# Minibinder design against a rubrerythrin diiron-binding domain

The site on this target, a rubrerythrin diiron-binding domain-containing protein from a Planctomycetota bacterium, sets a small hydrophobic patch beside an arginine-rich helix and scattered acidic groups. A binder has to cover the nonpolar surface while accommodating charges of both signs.

Target sequence: MSNGGLFKVSEVVQMAIDEEHNGKLFYGALAERAKSPILRESARRLARQEEYHEKRFTEMRDRLDAPATPESYPGEYANYMNALLAGKTFPSEEGAVKLAQEAESDLHAVSVALLFEKNTLLFLSEMRGLVADRDRATVDELIAEERQHLVDLSNIRTMLAT

Starting 71-residue minibinder: NRELRRRLTVLERRVDDAERDEDDDDDDEDDDLFRSLLALFAEAKQAGDPELERAVKEAANRFAEIRKARQ

Computed backbone of the complex, before any changes:
Amino acid sequence: MSNGGLFKVSEVVQMAIDEEHNGKLFYGALAERAKSPILRESARRLARQEEYHEKRFTEMRDRLDAPATPESYPGEYANYMNALLAGKTFPSEEGAVKLAQEAESDLHAVSVALLFEKNTLLFLSEMRGLVADRDRATVDELIAEERQHLVDLSNIRTMLAT
Amino acid sequence: NRELRRRLTVLERRVDDAERDEDDDDDDEDDDLFRSLLALFAEAKQAGDPELERAVKEAANRFAEIRKARQ
Repeated sequence: MSNGGLFKVSEVVQMAIDEEHNGKLFYGALAERAKSPILRESARRLARQEEYHEKRFTEMRDRLDAPATPESYPGEYANYMNALLAGKTFPSEEGAVKLAQEAESDLHAVSVALLFEKNTLLFLSEMRGLVADRDRATVDELIAEERQHLVDLSNIRTMLAT
Repeated sequence: NRELRRRLTVLERRVDDAERDEDDDDDDEDDDLFRSLLALFAEAKQAGDPELERAVKEAANRFAEIRKARQ
């Protein structure tokens, strides 16, 4: 761990873009294969919302000025952030689609969705502290939306189990 | 809980209206309706009212089928 303590804010924003993009693909594929009408409709809604989130983060990335110089942070925090950056829910576009298509059941698919939403919330919470003041309100809006996703999916899981 | 049942009646009426109106393409209204049904389910669960939970789930399923038919 000789170089702990450095990461770029642009890498953090790019990971948000990648996760939202792959989340969109996951939910789109889930909407095609889900057996429950509630999950199918929720997946269609969630795919649209992930697309809007991807756009918002892309606009944020496009406003970032050079330089792409890593910033120094305390080692424990940098280690945490590097672990978080490495812990993708969806490893690739193909992987996101495959996770939805190959889910054993609607309940299993919802469990994957819940993991994605939890990881996204954790990530956005850290990103909020790293972005410029002008972008913080946008991140807060997106956090509020992802919180609602978690609540909705938890209720859907309960509906499916009954 | 009489308040939660009144809210369900209102939402069921909105689902009925959506079913009758073939030209209703307002995604914002549909998103609001579906989210309201999910929120009502959460409140029914918190209130411990299994009959209301079941009724809200049925309304949500019906609305989801209406959305599928318009696809």

The binder's second and third helices reach the target's hydrophobic Pro37, Ile38 and Met159, its basic Arg40, Arg44, Arg45 and Arg48, and its acidic Glu41 and Asp152. Each trial changes binder residues in the best design so far, initially the starting sequence. All structures and effects on binding are computed, and none has been tested experimentally.

## Glutamate in place of Asp31, glutamine in place of Glu65

With both changes in place, the binder is predicted to roughly match the starting design. On helix 2, Asp31 forms a salt bridge with target Arg48. The longer glutamate pairs with Arg45 instead and hydrogen-bonds to Gln49, but approaches the like-charged Asp152. On helix 3, Gln65 stays against target Pro37 and loses the salt bridge to Arg40. Gains and losses may cancel, and neither change is kept.

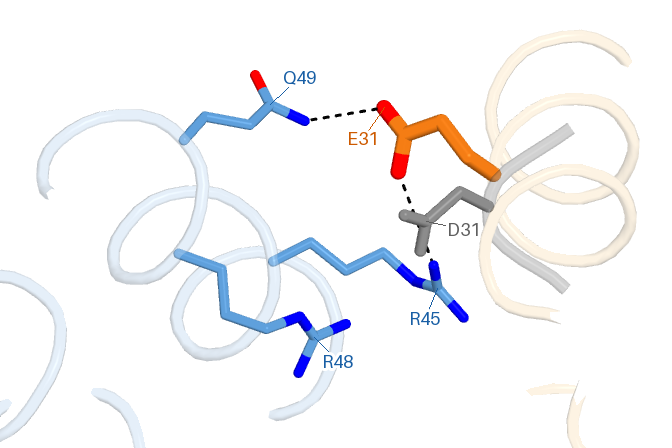
Glutamate in place of Asp31 near target Arg45, Arg48 and Gln49, with the old side chain gray, the new one orange and target residues blue. Here and below, any dashes link polar atoms that lie close in one sampled model; the text follows the consensus of the predictions, so the two can differ.

## Valine in place of Ala64

Predicted affinity with valine here is about the same. Ala64, on helix 3, touches target Pro37, and valine also reaches Ile38 and Glu41. The extra bulk fits without evident benefit, so alanine stays.

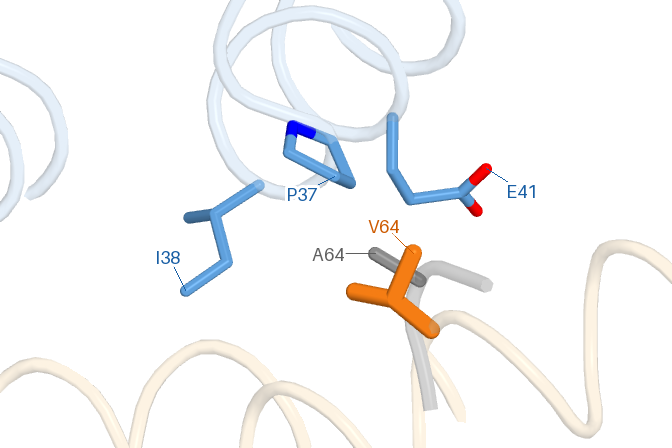
Valine in place of Ala64, with target Pro37, Ile38 and Glu41.

## Proline in place of Ala60

The proline variant shows reduced binding in the model. Both residues rest against target Ile38, but binder Leu38 loses target Met159 and binder Phe34 loses Ser42. Proline lacks the backbone NH that a helix uses for hydrogen bonding, so it may distort helix 3 and disturb nearby packing. Alanine is retained.

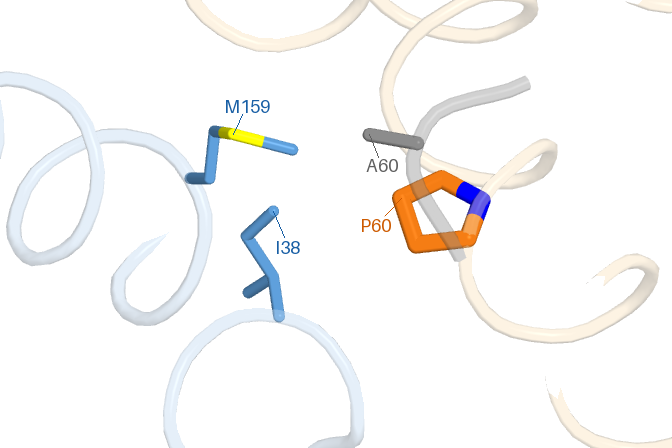
Proline in place of Ala60, with target Ile38 and Met159.

## Histidine in place of Leu38, tyrosine in place of Lys45

These two helix 2 changes make predicted affinity far worse. Leu38 lies against target Asp152 and Met159, whereas histidine contacts Ile38, Ile156 and Met159. Tyr45 touches target Thr158 and Thr162 but lacks the lysine's hydrogen bond to Thr158. Binder Phe34 also loses target Ile38 and Ser42. A polar ring among hydrophobic side chains is a plausible cause, although the two changes cannot be separated. Both are dropped.

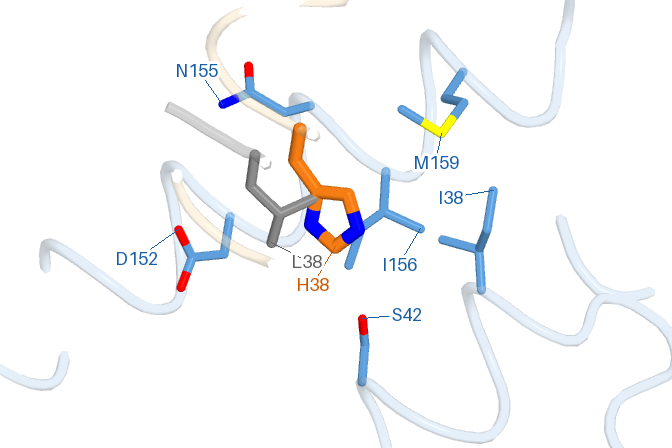
Histidine in place of Leu38, with target Ile38, Ser42, Asp152, Asn155, Ile156 and Met159.

## Valine in place of Phe41

Valine goes in at this helix 2 position, and the computed outcome is essentially no change. Phe41 spans target Asn155, Thr158 and Met159, while valine reaches only Met159. The large ring therefore seems dispensable, but with no gain from removing it, Phe41 stays.

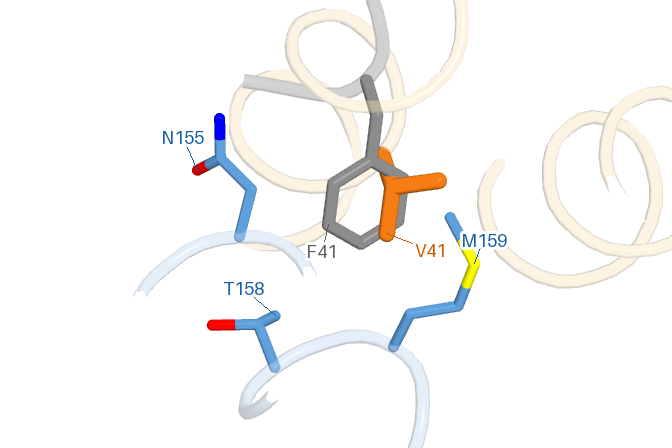
Valine in place of Phe41, with target Asn155, Thr158 and Met159.

## Serine in place of Ala42

With serine in place, the binder is expected to perform about as well as before. Both side chains only graze target Asn155 from helix 2, and the added hydroxyl finds no hydrogen-bond partner on the target. The change is not kept.

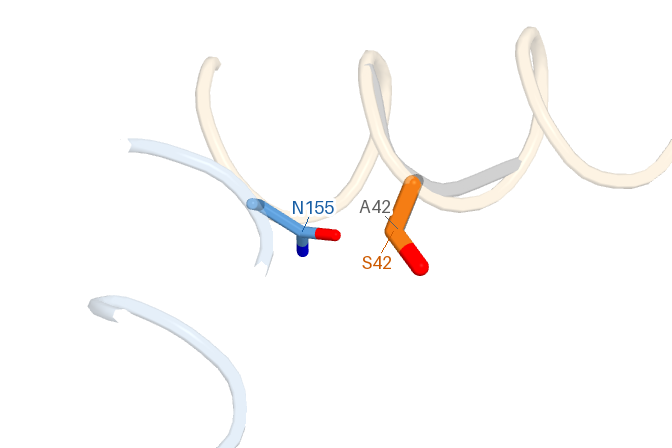
Serine in place of Ala42, with target Asn155.

## Lysine in place of Glu65

Modeled affinity with lysine shows no real departure from the best design so far. The contact with target Pro37 survives and the salt bridge to Arg40 disappears. Since even a charge reversal is tolerated, that bridge probably contributes little, as is common for exposed ion pairs. Glu65 remains.

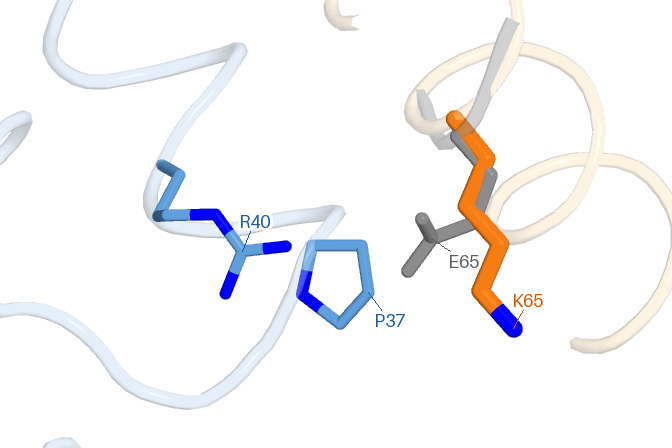
Lysine in place of Glu65, with target Pro37 and Arg40.

## Arginine in place of Lys68

The arginine variant has much the same predicted binding. Either residue on helix 3 lies against target Arg40, so the like-charge pairing persists. Binder Gln71 gains a hydrogen bond to target Arg44, while binder Lys45 loses its bond to Thr158. Lys68 stays.

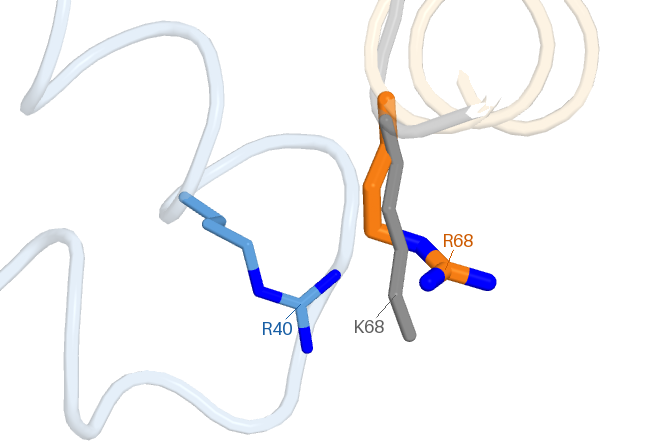
Arginine in place of Lys68, with target Arg40.

## Aspartate in place of Phe41

With aspartate here, predicted affinity worsens. Like valine, it keeps only target Met159 from the phenylalanine's contacts. Valine is tolerated, so lost size is an unlikely explanation. More probably, a carboxylate pays to shed water beside methionine and finds no positive partner. The change is discarded.

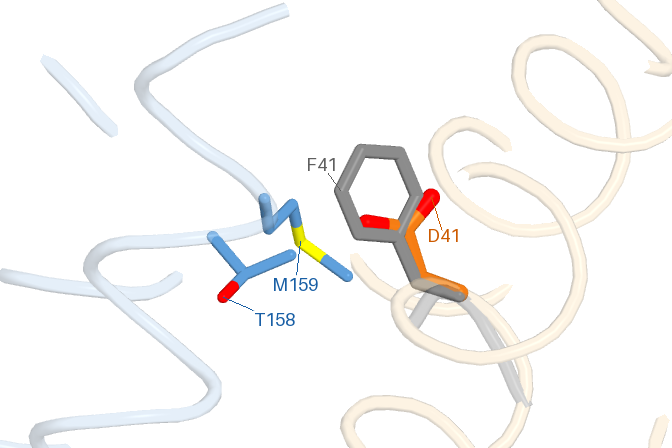
Aspartate in place of Phe41, with target Thr158 and Met159 and the old binder laid onto the new pose.

## Leucine in place of Arg67

Leucine is introduced on helix 3, and the predicted outcome is an improvement. Arg67 forms a salt bridge with target Glu41 but sits near the positive Arg44. Leucine still lies against Glu41 and has neither charge interaction. Relief from repulsion may outweigh the lost bridge. Elsewhere, binder Asp31 switches its salt bridge from target Arg48 to Arg45. Leu67 is carried forward.

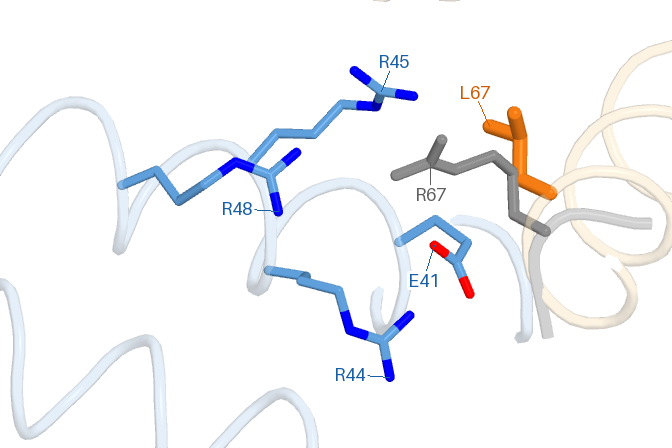
Leucine in place of Arg67, with target Glu41, Arg44, Arg45 and Arg48.

## Histidine in place of Phe41

With histidine in place, the binder is predicted to outbind the best design so far. In that design, Phe41 covers target Thr158, Met159 and Thr162. Histidine preserves this coverage and adds a hydrogen bond to Thr162. A polar but usually uncharged ring seems well suited to a methionine flanked by threonines. His41 is adopted alongside Leu67.

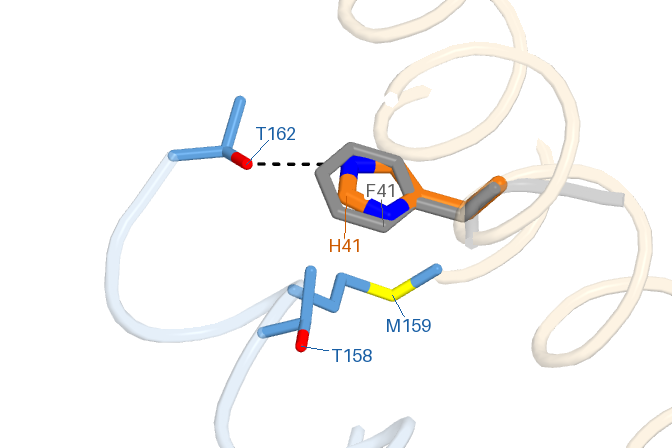
Histidine in place of Phe41, with target Thr158, Met159 and Thr162.

## Leucine in place of Phe34, arginine in place of Gln71

Computed affinity with this pair improves on the best design so far. On helix 2, Phe34 contacts target Ile38 and Glu41, while leucine sits against Glu41 and Ser42. At the binder's C-terminus, Gln71 only brushes target Arg44. Arginine lies along it and forms a salt bridge with Glu41, despite the nearby positive Arg40 and Arg44. Either the repacking or the new bridge could be responsible, and both changes are kept.

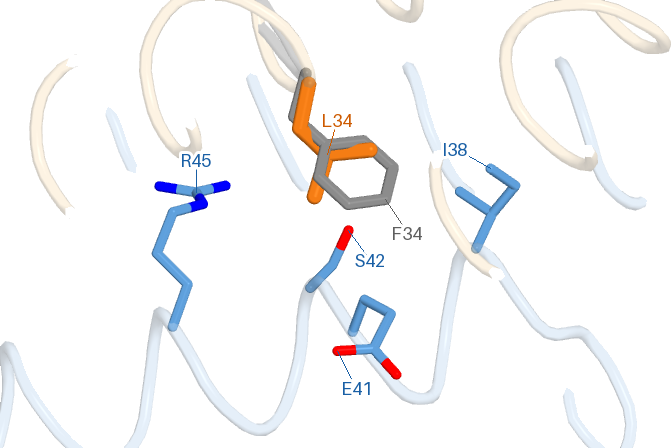
Leucine in place of Phe34, with target Ile38, Glu41, Ser42 and Arg45.

## Lysine in place of Arg35, aspartate in place of Arg71

This double variant shows reduced binding in the model. On helix 2, Lys35 still touches target Gln148 and Asp152 and avoids the like-charge approach to Arg45, but loses the arginine's salt bridge to Asp152. Asp71 pairs with target Arg44, yet brings a negative charge near Glu41, the former partner of Arg71. Binder His41 also loses hold of target Thr162. Pairing with the target's acids may matter, though no single cause can be isolated. Both arginines stay.

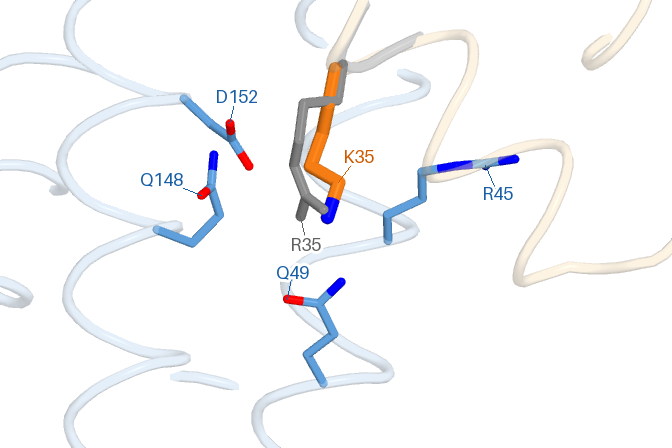
Lysine in place of Arg35, with target Arg45, Gln49, Gln148 and Asp152.

## Serine in place of Ala42, on the updated binder

In this background, serine leaves predicted affinity about where it is. Alanine grazes target Asn155 and Thr158, and serine now hydrogen-bonds to Asn155. The bond may merely replace one with water. Alanine is retained.

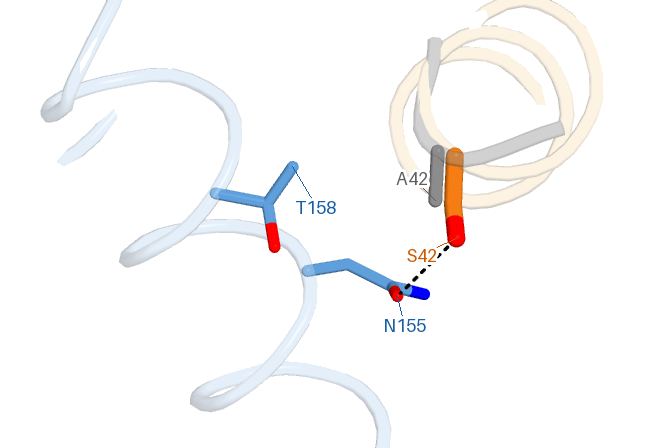
Serine in place of Ala42, with target Asn155 and Thr158.

## Lysine in place of Glu53

Lysine goes onto helix 3, and the modeled outcome is no appreciable change. It makes firmer contact with target Thr162 than glutamate does, while binder His41 loses its hydrogen bond to that residue. The effects may offset each other, or that bond may be a modest contributor. Glu53 stays.

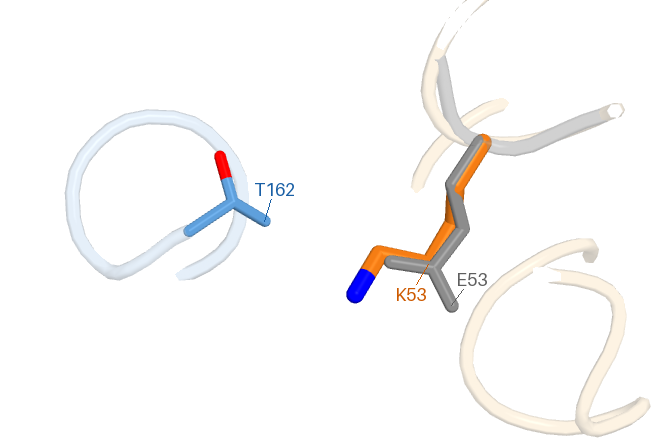
Lysine in place of Glu53, with target Thr162.

## Isoleucine in place of Val56

With isoleucine in place, the binder is expected to roughly match the best design so far. Val56, on helix 3, has no consistent target contact, and isoleucine only just reaches target Met159, probably burying too little surface to matter. The change is not kept.

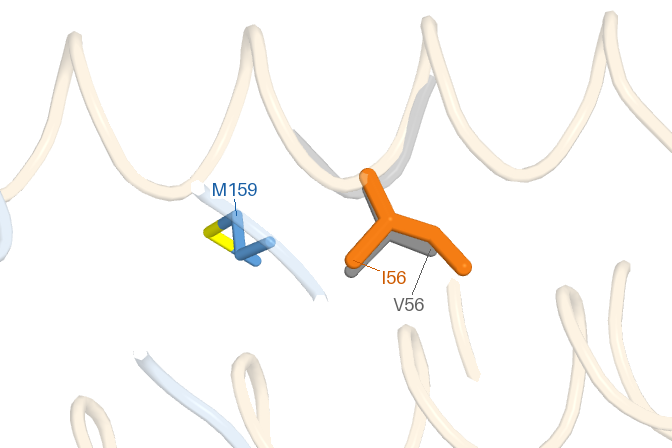
Isoleucine in place of Val56, with target Met159.

## Arginine in place of His41

Predicted affinity with arginine declines. It still contacts target Thr158 and Met159 and hydrogen-bonds to Thr162, so that bond alone is insufficient. The histidine's close packing with Thr162 is lost, as is the salt bridge from binder Arg35 to target Asp152. As with aspartate, a full charge seems poorly suited here. His41 remains.

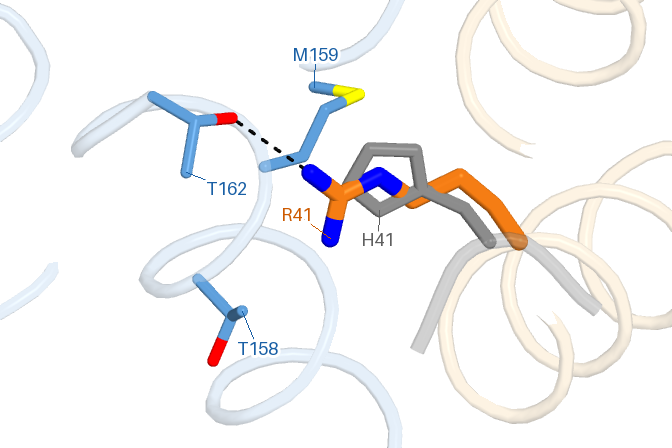
Arginine in place of His41, with target Thr158, Met159 and Thr162.

## The resulting design

The best design overall has leucine in place of Phe34, histidine in place of Phe41, leucine in place of Arg67 and arginine in place of Gln71. It is predicted to bind far better than the starting design, and its interface is modeled with confidence.

Final sequence: NRELRRRLTVLERRVDDAERDEDDDDDDEDDDLLRSLLALHAEAKQAGDPELERAVKEAANRFAEILKARR

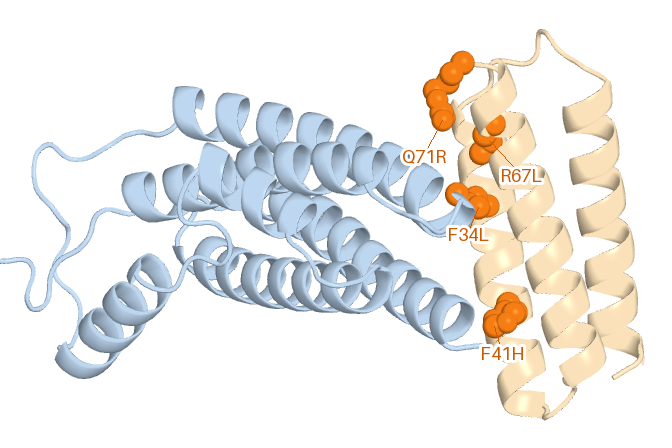
The whole final complex, with the target pale blue, the binder pale orange and side chains that differ from the start as orange spheres.

## What the target wants from a binder

The predictions favor nonpolar side chains over the hydrophobic patch: binder Leu38 against target Ile156 and Met159, and binder Ala60 and Ala64 over target Ile38. Binder Lys57, never varied, hydrogen-bonds to the target backbone at Met159 and Thr162. Binder position 41 does best with histidine, which both covers this corner and bonds to Thr162, while phenylalanine and valine are tolerated.

Around target Glu41, the models prefer leucine to arginine at binder position 67. They also favor Leu34 with Arg71, supported only as a pair. Binder Arg35 and Asp31 supply salt bridges to target Asp152 and Arg48. The changes tried at binder positions 42, 53, 56, 64, 65 and 68 make little predicted difference, even where they add contacts.

The predictions argue against proline at binder position 60, aspartate or arginine at 41, Lys35 combined with Asp71, and above all His38 combined with Tyr45.